The target is a DUF695 domain-containing protein from Mucilaginibacter.

Target sequence: MDKRDNLLNKIKACGFPEKEVFVSVAEFFDGNDDDGSIGCNIFPDPPSLNEFRDTLETITKDSRTDIIYVRIADIEDGDWFYTDTVYIAGDYTLEEIEEKFAPLKPDEVYKGLIYSKPSNIPSLKDGSIGYSVWWD

Starting nanobody, numbered sequentially along the chain: EVQLVESGGGLVQAGESLRLSCAASGSPVAGLPVGWYRQPPGKQREGVAAIKTTGRTEYAESVKGRFAISKANAKNTVYLQMNSLRPEDTAVYYCKVFLRHKQYWGQGTQVTVSS

All structures and outcomes described here were computed, and none was measured in an experiment.

The first variant combined T53N, R56F and H101Y. In the starting design, the initial reference, nanobody Thr53 hydrogen-bonded to target Asp136, and Arg56 formed salt bridges with target Asp107 and Glu108. Nanobody His101 hydrogen-bonded to target Asp34 and lay against Gly36, Asp77, Gly78 and Tyr82. Predicted binding was greatly reduced. No reliable complex emerged, and the loss could not be assigned to any one change.

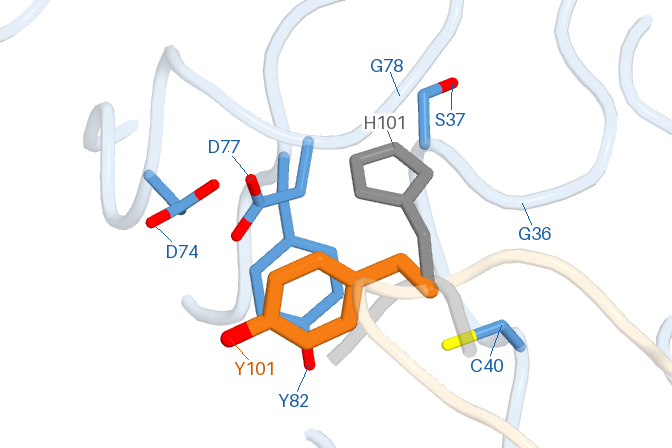
H101Y is shown near target Gly36, Asp77 and Tyr82, with the old side chain gray, the new one orange and target residues blue. These views use one predicted model apiece and draw its polar contacts as dashes; only those that persist from model to model count as bonds in the text.

R56L alone replaced the CDR2 arginine, which supplemented its salt bridges with a hydrogen bond to the backbone of target Asp107. Computed binding went down. Leucine made no lasting contact with the target, probably because a shorter, uncharged side chain had little to offer this acidic patch.

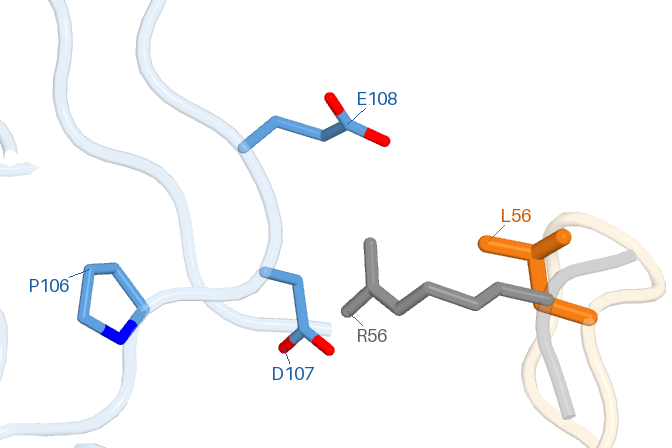
R56L is shown beside target Pro106, Asp107 and Glu108.

T53N, R56I and H101Q together altered the nanobody's links to target Asp136, the Asp107–Glu108 pair and Asp34, respectively. Predicted affinity was much lower. The model found no dependable binding geometry, leaving the individual effects unresolved.

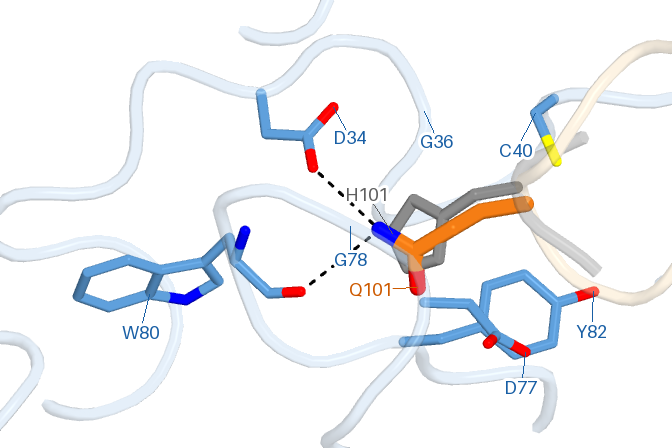
H101Q is shown among target Asp34, Gly36, Asp77 and Tyr82.

A50P changed a small nanobody residue that rested against target Phe43. It was predicted to be strongly deleterious. The complex could not be modelled with confidence. Proline restricts the backbone and lacks an amide hydrogen, so it may have distorted the strand leading into CDR2.

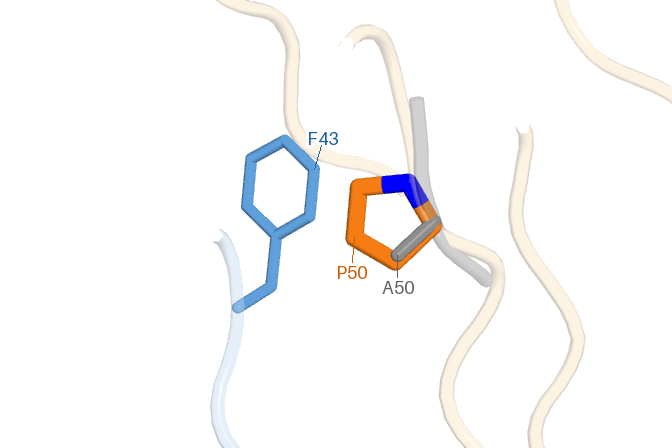
A50P is shown next to target Phe43.

A50Y was paired with R56N, replacing both the alanine against target Phe43 and the arginine bridging to Asp107 and Glu108. Computed binding fell sharply. With no trustworthy structure to inspect, crowding by tyrosine and loss of the positive charge were both plausible causes.

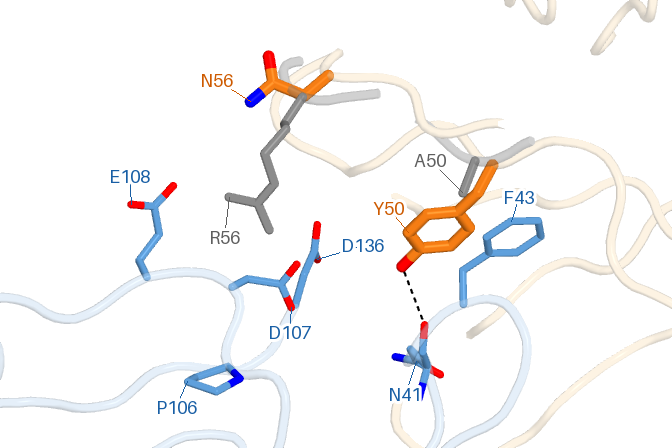
A50Y and R56N are shown with target Phe43, Asp107 and Glu108.

R100K exchanged one basic residue for another in CDR3, where the arginine touched target Tyr82 and formed salt bridges with Asp74 and Asp77. Predicted binding was essentially unchanged, and the starting design remained the reference. Lysine kept only the interaction with Asp74, suggesting that the arginine's wider reach contributed little.

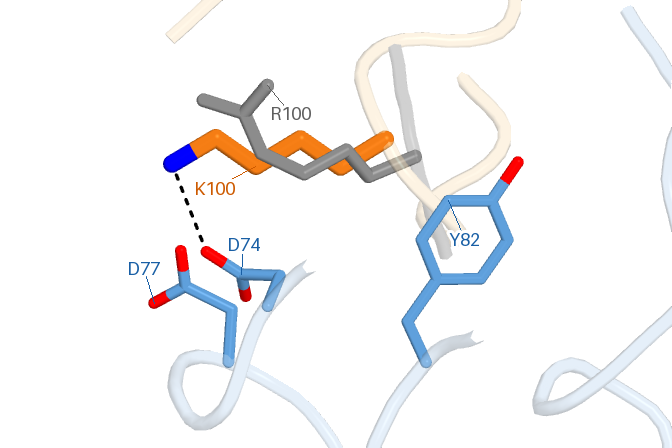
R100K is shown with target Asp74, Asp77 and Tyr82.

The next variant carried A50N, R56N and Y59I. Nanobody Ala50 lay against target Phe43, Tyr59 only grazed that ring, and Arg56 engaged Asp107 and Glu108. The combination was predicted to weaken binding. Asn50 still met Phe43 and Ile59 remained marginal, but Asn56 had no steady partner. Nanobody Tyr37 and Lys52 also lost hydrogen bonds to the backbone of target Pro44 and Asn41, so the cost may have been spread across several sites.

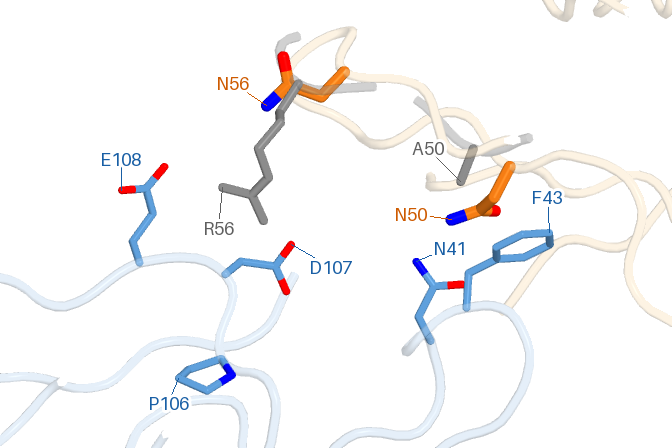
A50N and R56N are shown near target Asn41, Phe43, Asp107 and Glu108.

E58L replaced a CDR2 glutamate that touched target Phe43 while sitting close to the negatively charged Asp107. Predicted affinity was higher, and this variant became the reference. Leucine preserved the contact with Phe43. It probably helped by giving the aromatic ring a nonpolar neighbor and removing repulsion from Asp107.

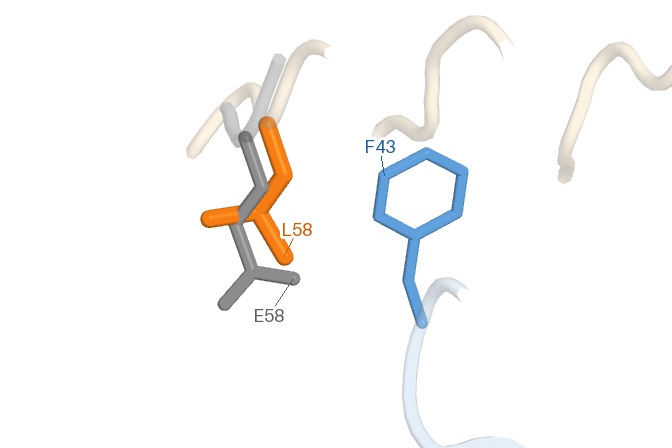
E58L is shown against target Phe43.

A50L, R100F and K102R were then introduced together. In the reference, Ala50 contacted target Phe43, Arg100 touched Tyr82 and paired with Asp74, and Lys102 formed a salt bridge with Asp77. Predicted binding was reduced. Leu50 stayed against Phe43, Phe100 lay on Asp74 and Tyr82, and Arg102 paired with Asp74 instead of Asp77. Nanobody Tyr37 lost its hydrogen bond to the target backbone. Any of these rearrangements could have contributed.

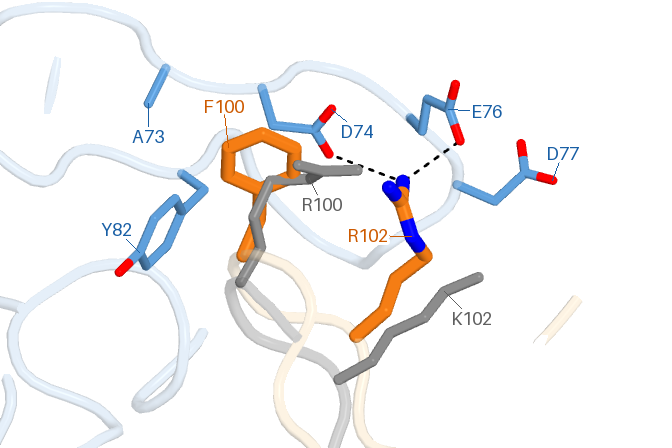
R100F and K102R are shown with target Asp74, Asp77 and Tyr82.

R100V and H101R changed adjacent CDR3 residues. Arg100 contacted target Asp74 and Tyr82, while His101 now lay against Gly36, Gly78 and Tyr82 and hydrogen-bonded to the Gly78 backbone. The pair was predicted to be beneficial, and both changes entered the reference. Valine still touched Asp74 and Tyr82, without a salt bridge. Arg101 gained a salt bridge to target Asp34 and hydrogen bonds to the backbone of Gly36, Asp77 and Trp80. The positive charge appeared better placed at 101, although neither change was tested alone.

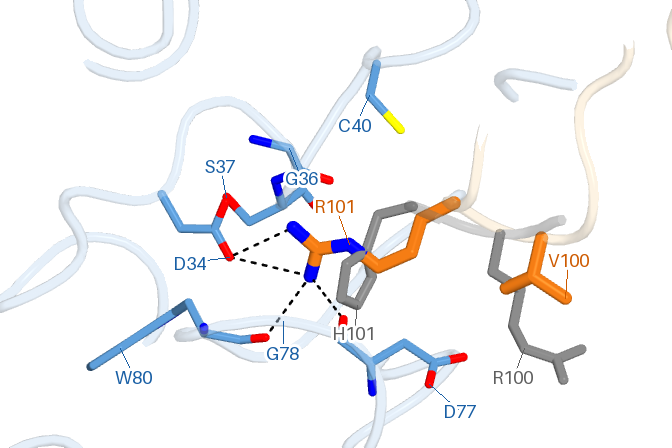
H101R and R100V are shown with target Asp34, Gly36, Asp77 and Trp80.

F98Y added a hydroxyl to the CDR3 ring that rested on target Asn41. The change was predicted to be neutral and was not kept. Tyrosine made the same contact, and its hydroxyl apparently found no useful partner.

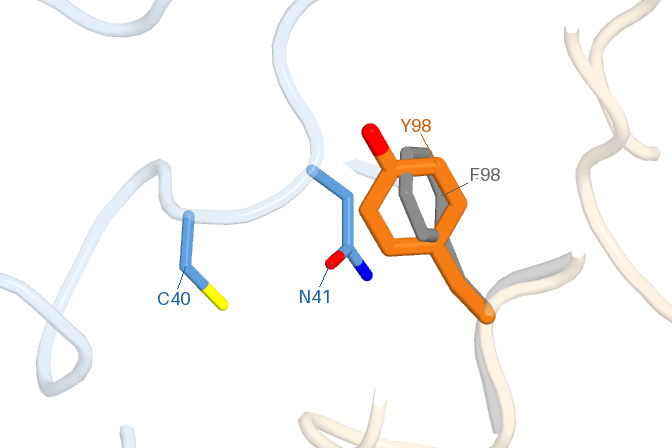
F98Y is shown beside target Cys40 and Asn41.

T54S and R101E altered the threonine against target Trp134 and the arginine paired with Asp34. Computed binding went down steeply. Ser54 left Trp134 and only brushed Asp136. Glu101 stayed in place, hydrogen-bonding to the backbone of target Ser37 and Gly78, but brought a negative charge close to Asp34. Repulsion there was a likely cause, though the lost tryptophan contact may also have mattered.

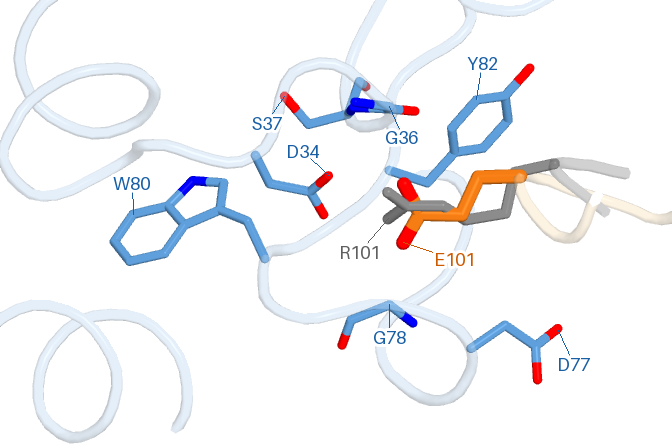
R101E is shown among target Asp34, Ser37, Asp77 and Gly78.

Q103D replaced a CDR3 glutamine that hydrogen-bonded to the backbone of target Cys40. Predicted affinity stayed about the same, and the glutamine was retained. Aspartate made only glancing contact with target Asn41, which suggested that the original hydrogen bond was dispensable.

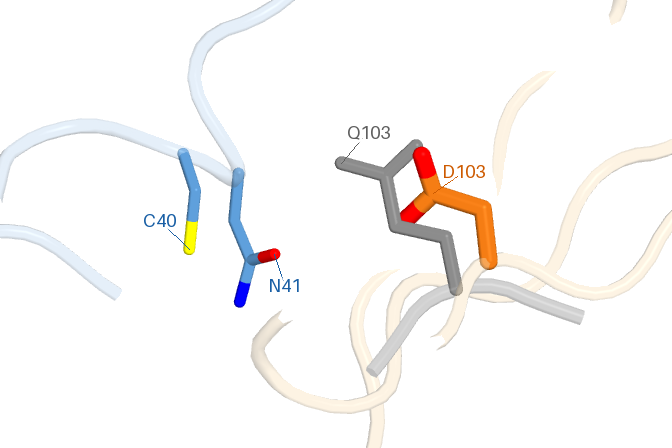
Q103D is shown near target Cys40 and Asn41.

Another variant combined T53S, T57I and L99I. Nanobody Thr53 lay against target Asp136 and hydrogen-bonded to it through both backbone and side chain, whereas Thr57 and Leu99 had no persistent target contacts. Predicted binding was improved, and all three changes joined the reference. Serine kept the hydrogen bonding, and neither isoleucine engaged the target steadily. The backbone of nanobody Val100 gained a hydrogen bond to target Tyr82, while framework Tyr37 lost contact with Phe43. A subtle adjustment of the loops was a possible explanation, but no single change could be credited.

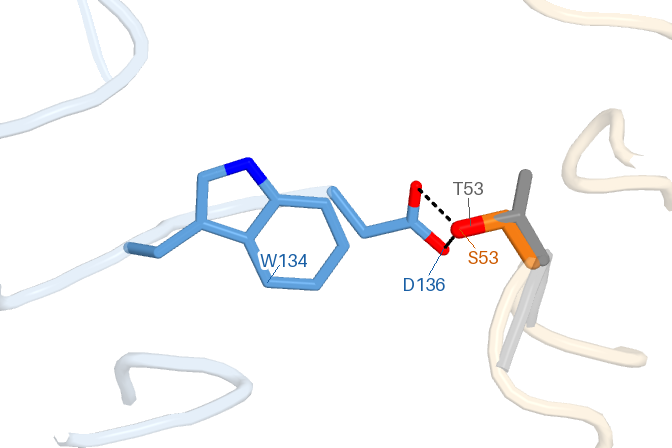
T53S is shown with target Trp134 and Asp136.

L58E, V100N and R101Y replaced the leucine on target Phe43, the valine on Asp74 and Tyr82, and the arginine bound to Asp34 and the nearby backbone. Together they were predicted to weaken binding greatly. Glu58 still touched Phe43, Asn100 had no stable contact, and Tyr101 shifted toward target Ala73 and Asp74, leaving Asp34 behind. Nanobody Pro33 and Thr54 also parted from target Asp136 and Trp134. The variant undid the earlier beneficial changes at these three positions, which probably accounted for much of the decline.

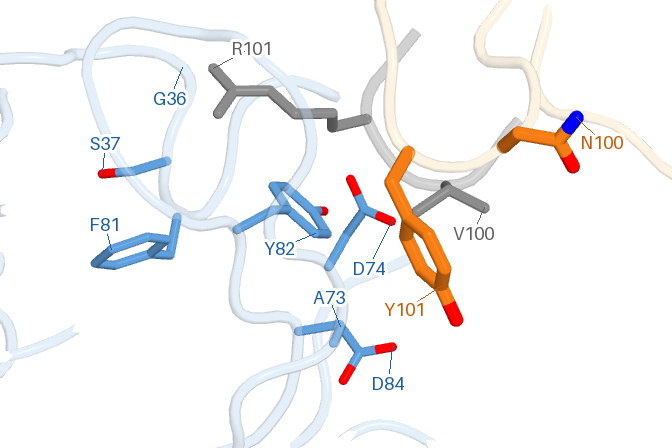
R101Y and V100N are shown with target Ala73, Asp74 and Tyr82.

S53Y put an aromatic ring in place of the CDR2 serine that hydrogen-bonded to target Asp136. Predicted affinity was far lower. Tyrosine lay against target Trp134 and kept the backbone hydrogen bond, but the side-chain bond to Asp136 disappeared. The site seemed to need a hydroxyl close to the backbone, as serine and threonine provide.

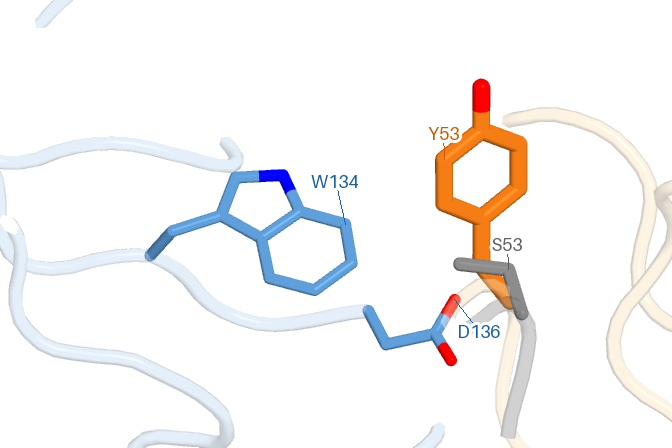
S53Y is shown beside target Trp134 and Asp136.

The best design carried T53S, T57I, E58L, L99I, R100V and H101R. Its predicted binding was greatly improved over the start, and its interface was modelled with confidence.

Final sequence: EVQLVESGGGLVQAGESLRLSCAASGSPVAGLPVGWYRQPPGKQREGVAAIKSTGRILYAESVKGRFAISKANAKNTVYLQMNSLRPEDTAVYYCKVFIVRKQYWGQGTQVTVSS

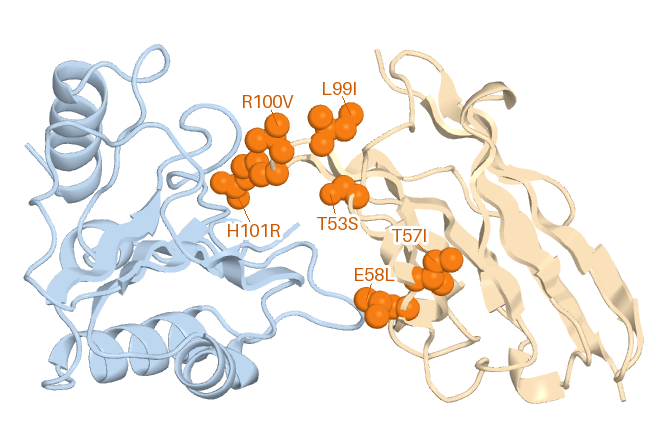
The whole final complex is shown with the target pale blue, the nanobody pale orange and the side chains that differ from the start as orange spheres.

The predictions favored a nanobody that met this acidic target with well-placed positive charges. In CDR3, Arg101 paired with target Asp34 and hydrogen-bonded to nearby backbone, while Lys102 paired with Asp77. Position 100 did not require a charge, since valine served against target Asp74 and Tyr82, and either phenylalanine or tyrosine suited position 98 beside target Asn41. In CDR2, Lys52 paired with target Asp107. Arg56 also appeared worth keeping: every variant that replaced it had lower predicted affinity, although it was not among the final model's main contacts.

Around target Phe43, the predictions favored a small alanine at nanobody position 50 and a nonpolar leucine at 58. They also favored a short hydroxyl-bearing side chain at 53 for target Asp136, with Thr54 retained against Trp134. The clearest features to avoid were proline at 50, tyrosine at 53 and glutamate at 58. With less certainty, because they were tested only in combinations, the same applied to larger side chains at 50 and a negative charge at 101.